Replacing side chains in a minibinder against a cyanobacterial J domain-containing protein

The surface covered by this binder was largely helical and rich in arginine. On one side, leucines, alanines and a phenylalanine formed a nonpolar patch edged with positive charges. On the other lay a cluster of arginines and a lysine. The target was a J domain-containing protein from Cyanobacteriota, possibly only part of the full chain, and the binder was a helical minibinder of 89 residues. All structures and effects described here were computed, and they remain predictions that no measurement has verified.

Target sequence: MNIGDCYQILGLSSNATIAEVKNSYRRLARQYHPDVNPGNSRSQEQFIQINQAYQNLIHWLAQNSQQIAGIPAPQSAENSPTEPRQKSAQPAASNPTPEVGAIHESPLQFQHHPNLSEFEKLLKQRAYVQLQQLLKYQRFARAIALVEGLVQRIPQDTEVRQWQAITYQRMGRYLIDMGDFEKAQIYLKKAIKTDPLNRSLLSEIQKEFWRLQTLVPS

Starting binder sequence: DADEVIERFRRFLERLIREFRRKAERADADDLDALFDDFFERLFAEKEEIGDETDDFDDEEDEEIARVFRRFIRRARALLKEAKRRKRR

Structure prediction before any mutation:
């Protein structure tokens, strides 16, 4: 499938930004999702085509964004293609529902309850479920608003502050993929400020700053 | 149609805020935190109120929902703080 076909399948012009590509994909994938179109073989074919076109186009745009900046393809380009399910063996069947519009990412940890009231425990549990879904489907603006609200209500819980920092880091990574490098730096700095002693998160943030250095000469 | 969903969400949150304010005026000081917790939980149930209708929102529409959500959290916390101050005298 060539890149021109990918744009056509997503209903986009060849001038579409990465943001427009992601937005069109999310809209079309939900429209043709098997859960809203049970037993509809035409919708299933469209769903498969939309997913394939999106995968190809995002990978192509990420590589060309690096090339436009005059920066060689970095390690993240090789590692990014290991995102869900390799392009070569993607099953055409309608079974990969959890991967539609979703990214593969480790779940947020949910373990500490330091002196939370019964209400605070329940709120944290419900917020965790919502936050996981928002992160999985790359709804980062909504994820940020949710986790910021949670931190304001239970600021004594260091784990929810950790969730906030991770959410900022994932927004930063998303913005790098979308080509918004200035905004990406803002969110990566917010992540550091939010949970500055989290060594594993800082390591992930350093990888994103390295990507920025290789994509933006300056 | 996204604008209609967002406006309906905003009106829902305005209703919650008015309900909280009325209940807080009548409540004893000891009950204010429980009232706020009920309001806060209902605010966090946004997905139940508009969930299916926002599944196809783009990033810009998601940002508008996020802005509305944050604004109402700030308003609710300000109302709680004011209510506690008035009950102390």
């Amino acid at each position: 499938m060539n890149i021109g076909d990918c744009y056509q399948i997503l209903g986009l012009s060849s001038n579409a930004t990465i943001a427009e590509v992601k937005n069109s994909y999310r809209r079309l994938a939900r429209q043709y999702h098997p859960d809203v179109n049970p037993g509809n073989s035409r919708s299933q074919e469209q769903f498969i085509q939309i997913n394939q076109a999106y995968q190809n186009l995002i990978h192509w745009l990420a590589q060309n964004s690096q090339q436009i900046a005059g920066i060689p393809a970095p390690q993240s380009a090789e590692n990014s293609p290991t995102e869900p399910r390799q392009k070569s063996a993607q099953p055409a069947a309608s079974n990969p529902t959890p991967e539609v519009g979703a990214i593969h990412e480790s779940p947020l940890q949910f373990q500490h309850h330091p002196n939370l009231s019964e209400f605070e425990k329940l709120l944290k549990q419900r917020a965790y479920v919502q936050l996981q879904q928002l992160l999985k489907y790359q709804r980062f603006a909504r994820a940020i608003a949710l986790v910021e609200g949670l931190v304001q209500r239970i600021p004594q819980d260091t784990e929810v502050r950790q969730w906030q920092a991770i959410t900022y880091q994932r927004m930063g990574r998303y913005l790098i993929d979308m080509g918004d490098f200035e905004k990406a730096q803002i969110y990566l700095k917010k992540a550091i400020k939010t949970d500055p002693l989290n060594r594993s998160l800082l390591s992930e943030i350093q990888k994103e700053f390295w990507r920025l250095q290789t994509l933006v000469p300056s | 149609d996204a604008d209609e969903v967002i406006e309906r969400f905003r009106r829902f949150l305005e209703r919650l805020i008015r309900e909280f304010r009325r209940k807080a005026e009548r409540a004893d000081a000891d009950d204010l935190d429980a009232l706020f917790d009920d309001f806060f939980e209902r605010l966090f149930a946004e997905k139940e109120e508009i969930g299916d209708e926002t599944d196809d929102f783009d990033d810009e529409e998601d940002e508008e929902i996020a802005r509305v959500f944050r604004r109402f959290i700030r308003r609710a916390r300000a109302l709680l703080k004011e209510a506690k101050r008035r009950k102390r005298r």

At the start, F40 and F44 in the binder's second helix and F69 in its fourth lay against the nonpolar patch, which included target L123, A127, A145 and L146. Acidic binder residues met the positive charges around it. Each variant carried a pair of replacements and was compared with the working design, the best one found up to that point.

The first variant was E48K + D58N. Binder E48 had formed a salt bridge with target R126, while D58, in a loop, had rested on target N23 and paired with R27. Computed binding went down sharply. No reliable bound arrangement emerged, so new contacts could not be assigned. Reversing one negative charge and removing another probably suited this arginine-rich surface poorly.

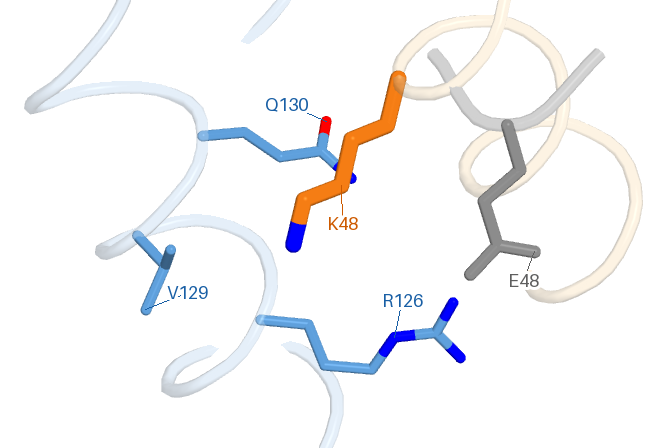
E48K near target R126, V129 and Q130, with the old side chain in gray, the new one in orange and target residues in blue. In every panel, a dashed line is a polar contact in that particular model; the text follows the consensus of the predictions, so the two can differ.

In D55L + E63N, loop residue D55 had only grazed target R30 and R139, and E63, in the fourth helix, had lain against target A141 and formed a salt bridge with K183. The modelled interface deteriorated greatly. The binder shifted, bringing L55 against target K183 and Y187 and I73 against target Q152. N63 had no lasting contact, and the links from binder E48 to target R126 and from F57 and D59 to target R26 disappeared. The new packing apparently could not repay the lost polar interactions.

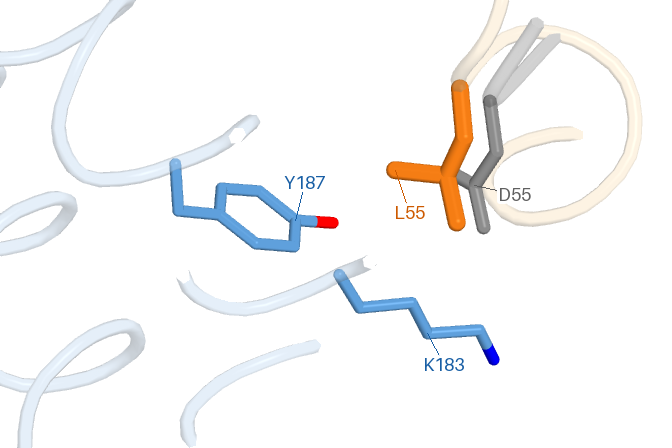
D55L with target K183 and Y187.

Next came D62E + R77V, both in the fourth helix. D62 had formed salt bridges with target R26, R139 and R142, and R77 had lain along target Q152, hydrogen bonding to its backbone. The pair was predicted to weaken binding severely, and the binder found no dependable placement. Glutamate keeps the charge but holds it one carbon farther out, which may have spoiled the fit among the arginines. Valine's inability to reach and hydrogen bond to Q152 could also have contributed.

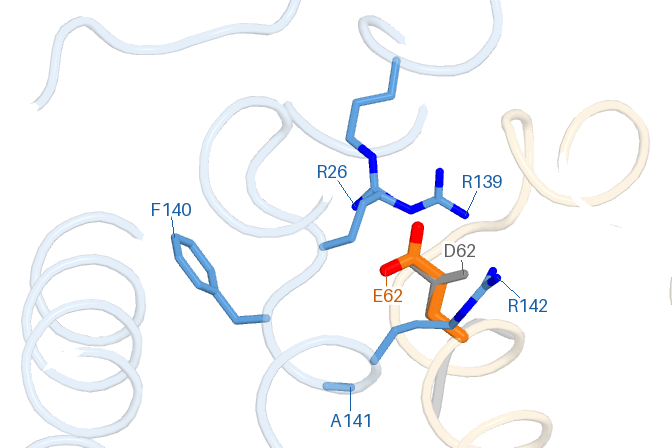
D62E among target R26, R139, A141 and R142.

A45P + D62L altered a loop alanine that had brushed target R126, along with the same arginine-bound aspartate. Computed binding fell steeply, leaving no trustworthy complex to inspect. Leucine offers the arginines no countercharge, and proline restricts the backbone just after F44, so either could have been responsible.

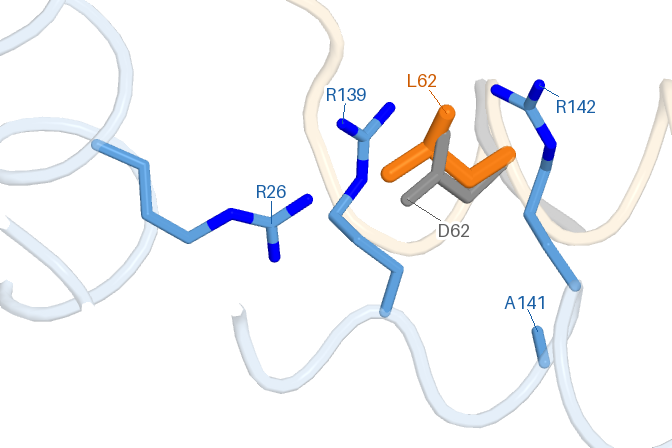
D62L beside target R26, R139, A141 and R142.

D37V + D62G involved both main contact helices. D37 had touched target F119 and paired with R153, while D62 had occupied the arginine cluster. This variant was predicted to diminish binding greatly, again without a well-defined bound position. Both replacements removed a carboxylate facing arginine, and glycine may also have loosened the fourth helix.

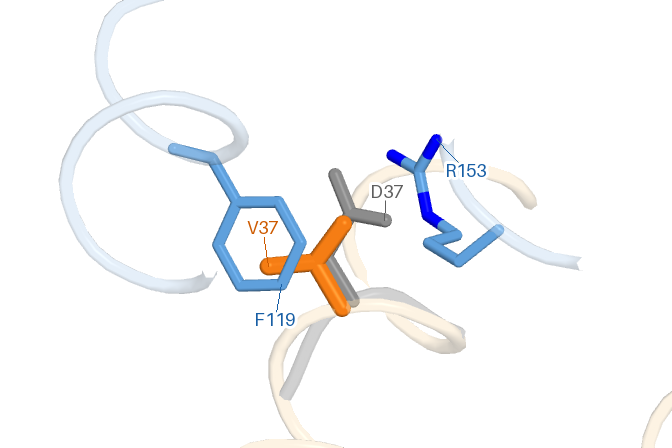
D37V next to target F119 and R153.

F36Y + E41M changed the second helix. F36 had made only glancing contact with target R153, and E41 had rested on target F119 while forming a salt bridge with R126. The modelled interface improved, and this variant became the working design. Y36 still only skimmed R153, but M41 settled against target F47, F119, L122 and L123. The binder moved, giving up the links from F57 and D62 to target R26 and from R77 to the backbone of Q152. A flexible nonpolar side chain plausibly suited this patch better than a carboxylate, although methionine was never tested without the tyrosine.

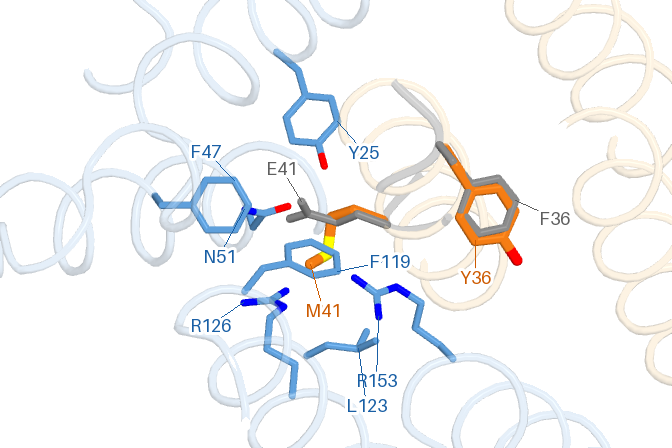
F36Y + E41M with target F47, F119, L123, R126 and R153.

On this new background, F57I + E63A replaced a loop phenylalanine that lightly touched target R139 and a glutamate that lay against target A141. Computed binding dropped a long way. In a shifted complex, the backbone of I57 hydrogen bonded to R139, and A63 hardly reached A141. Binder A66 gained contact with target R142, while D62 still touched R139 but lost its salt bridge there. Shortening and neutralizing position 63 may have unsettled this region, as may the loss of the aromatic ring at 57.

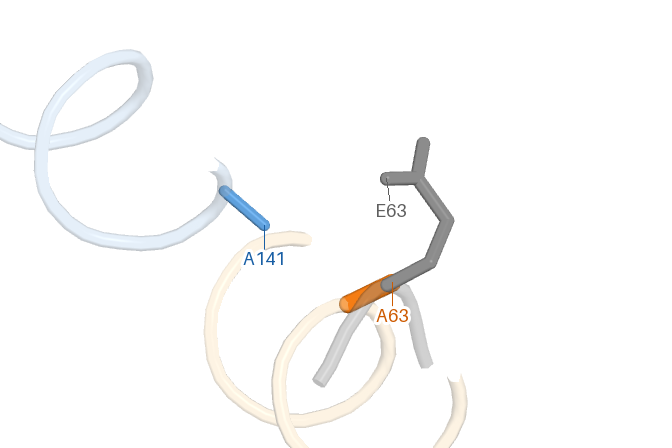
E63A beside target A141.

In R15Y + R77Q, R15 of the first helix had no persistent target contact, whereas R77 touched target Q152 and hydrogen bonded to it. Predicted binding was essentially unchanged, and the working design was kept. Despite some movement of the binder, Y15 stayed out of contact and Q77 also hydrogen bonded to Q152. A neutral polar side chain therefore seemed adequate at 77.

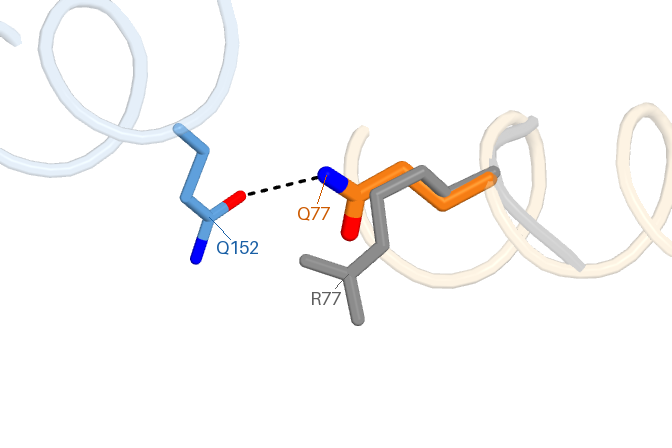
R77Q with target Q152.

K23L + D52E concerned a first-helix lysine and a loop aspartate, neither in regular contact with the target. The modelled interface was about as good as before, and the pair was not adopted. The binder's position changed, but neither new side chain engaged the target, which probably explains the lack of effect.

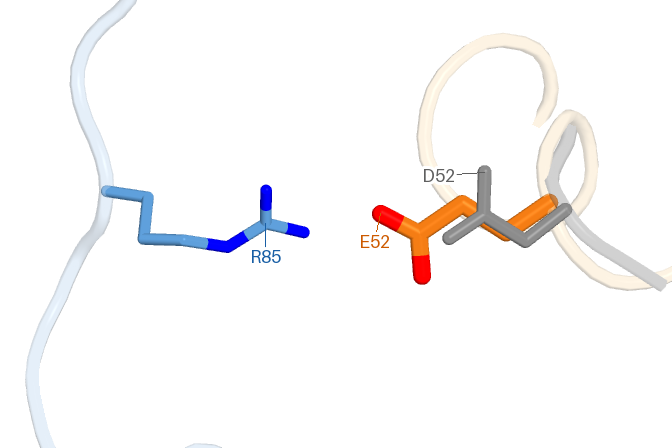
D52E with target R85.

Y36I + F40M returned to the second helix, where Y36 skimmed target R153 and F40 lay against target L123, G149 and R153. The combination was predicted to weaken binding drastically. No convincing complex formed. Methionine is nonpolar but lacks the broad, rigid face of phenylalanine, which may be needed over the shallow spot at G149. Losing the ring at 36 could have added to the damage.

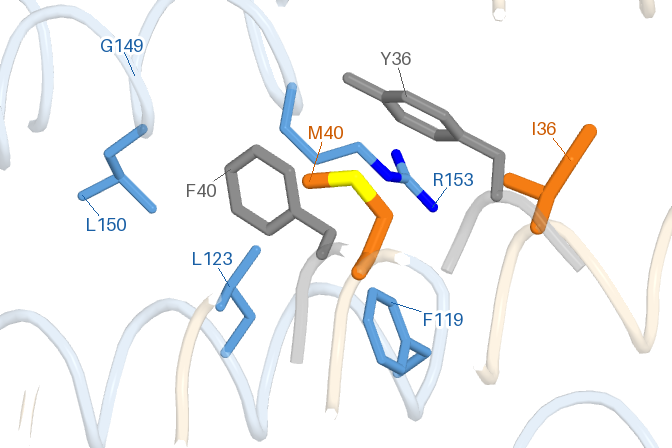
Y36I + F40M near target F119, L123, G149, L150 and R153.

V5Q + F69Y paired a first-helix valine that made no sustained target contact with a fourth-helix phenylalanine that sat on target A145 and L146. Computed binding went up, and both replacements were carried into the working design. Q5 remained out of contact, while Y69 lay against target R142 and A145. The second helix also resettled: D33 and Y36 now pressed on target R153 and A34 on F119, while D37 and M41 left F119 and F40 left R153. Tyrosine keeps the ring and adds a polar tip, which plausibly suits a border between nonpolar surface and arginine. An indirect contribution from Q5 could not be excluded.

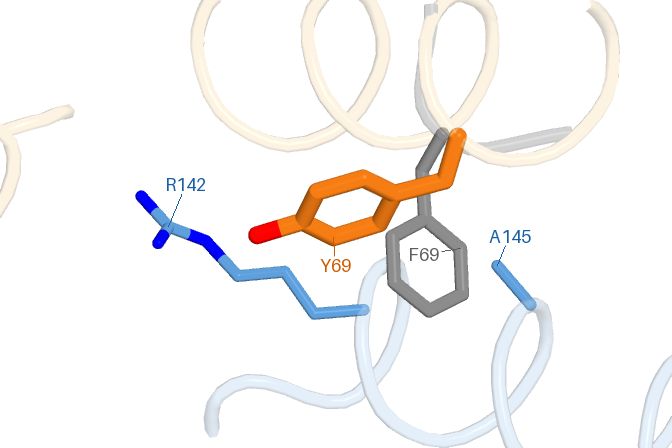
F69Y against target R142 and A145.

D62R + I73Y followed. D62 was now paired with target R139 and R142, and I73 just reached target A145 and Q152. The modelled interface deteriorated severely, with no credible docking arrangement. An arginine placed among arginines would be expected to repel them, and the bulkier residue at 73 may have caused crowding as well.

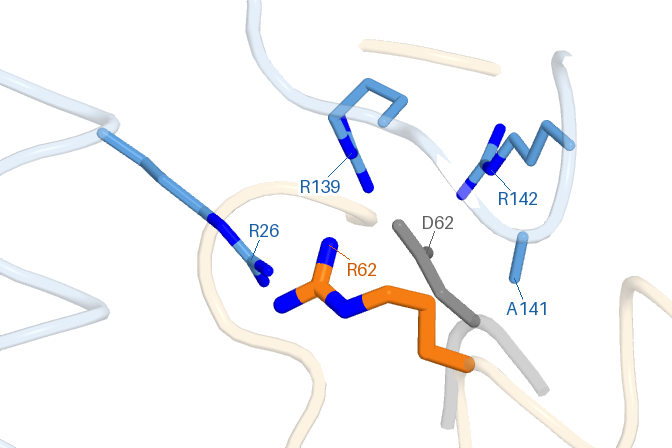
D62R amid target R26, R139, A141 and R142.

G51N + D55A changed two loop residues. G51 had no stable contact, and D55 had a backbone hydrogen bond with target R139. Computed binding stayed about level, so the working design stood. N51 hydrogen bonded to target Q130 and R142, while A55 only brushed R139. The second helix regained some of its earlier contacts with target F119 and R153 and lost some newer ones. Gains and losses may simply have cancelled.

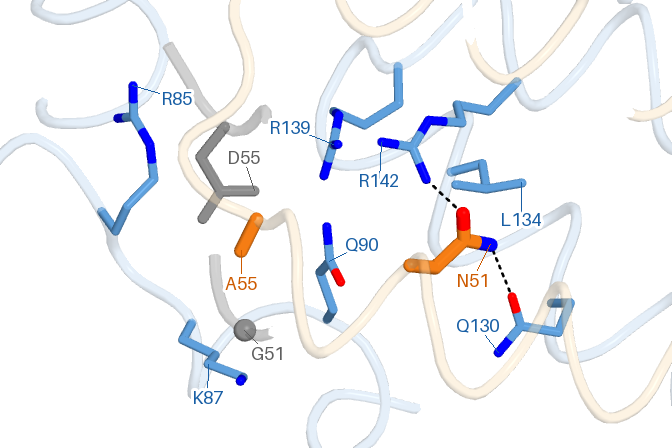
G51N + D55A with target residues including Q130, R139 and R142.

In A45L + I65V, A45 had no consistent contact at this stage, and I65 rested on target R142. The variant was predicted to diminish binding. L45 reached target R126, V65 still touched R142, and the second helix exchanged contacts much as in the previous variant. These contacts did not clearly explain the decline, though valine may have covered the arginine less fully.

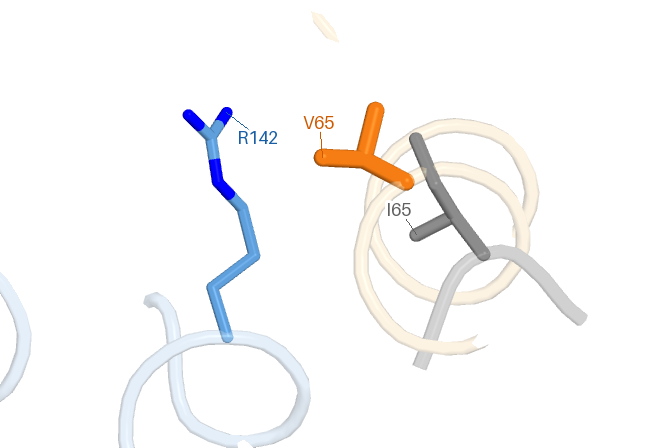
I65V beside target R142.

E46Q + D58Y replaced a third-helix glutamate that formed a salt bridge with target R142 and a loop aspartate that grazed target N23 and R26. Computed binding went far down. Neither new residue held a contact, and the displaced binder lost the links from D33 to target R153, T54 to R139 and D59 to R26. Removing two negative charges probably reduced the attraction to the basic surface.

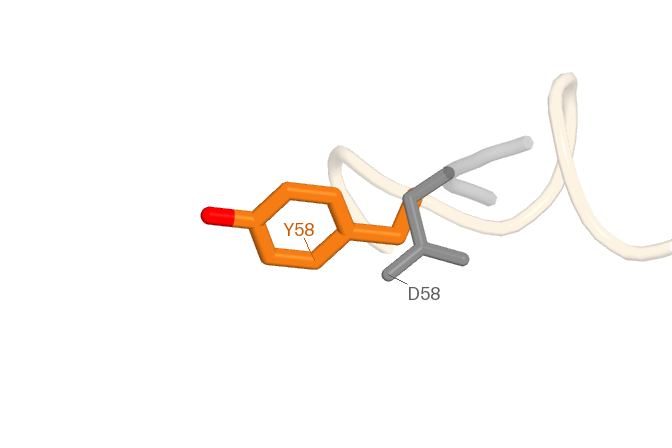
D58Y, with no target residue close enough to be drawn.

The best design overall carried V5Q + F36Y + E41M + F69Y. It was predicted to bind far better than the starting design, and its interface was modelled with confidence.

Final binder sequence: DADEQIERFRRFLERLIREFRRKAERADADDLDALYDDFFMRLFAEKEEIGDETDDFDDEEDEEIARVYRRFIRRARALLKEAKRRKRR

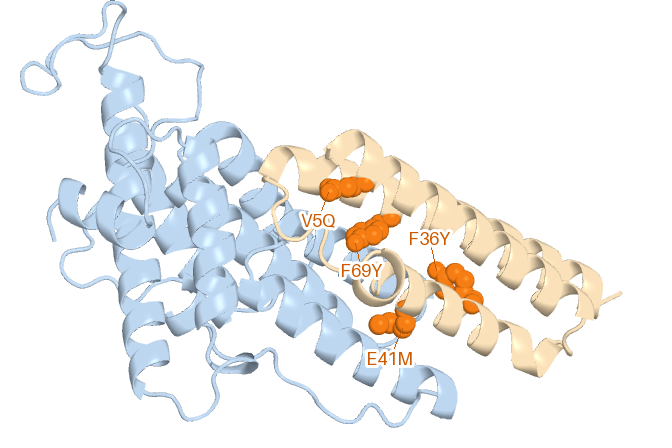
The whole final complex, with the target in pale blue, the binder in pale orange and the side chains that differ from the start as orange spheres.

For this target, the predictions favor a nonpolar center bordered by acidic residues. In the center, binder F40 covered target L123, L146, G149 and L150, F44 covered A145 and L146, and M41 lay on L123, R126 and A127. Large nonpolar side chains appear to suit these positions, with tyrosines at 36 and 69 where the patch meets target R153 and R142. Around it, binder D33 and D37 paired with target R153, E46 with R142, D59 with R26, D62 with R139 and R142, and E63 with K183. The backbone of the loop from 54 to 57 added hydrogen bonds to the same arginine cluster.

The predictions most consistently favor keeping aspartate at 62, since every variant that changed it, even to glutamate, lost its defined binding position. They also argue against removing the acids at 37, 46, 48, 58 or 63, giving up the rings at 36 and 40, or shortening I65, although each such change came with a second replacement that may share the blame. Position 41 was a place where trading an acid for nonpolar packing appeared to pay, while 15, 23 and 52 tolerated the changes tried and 77 accepted a neutral hydrogen-bonding side chain.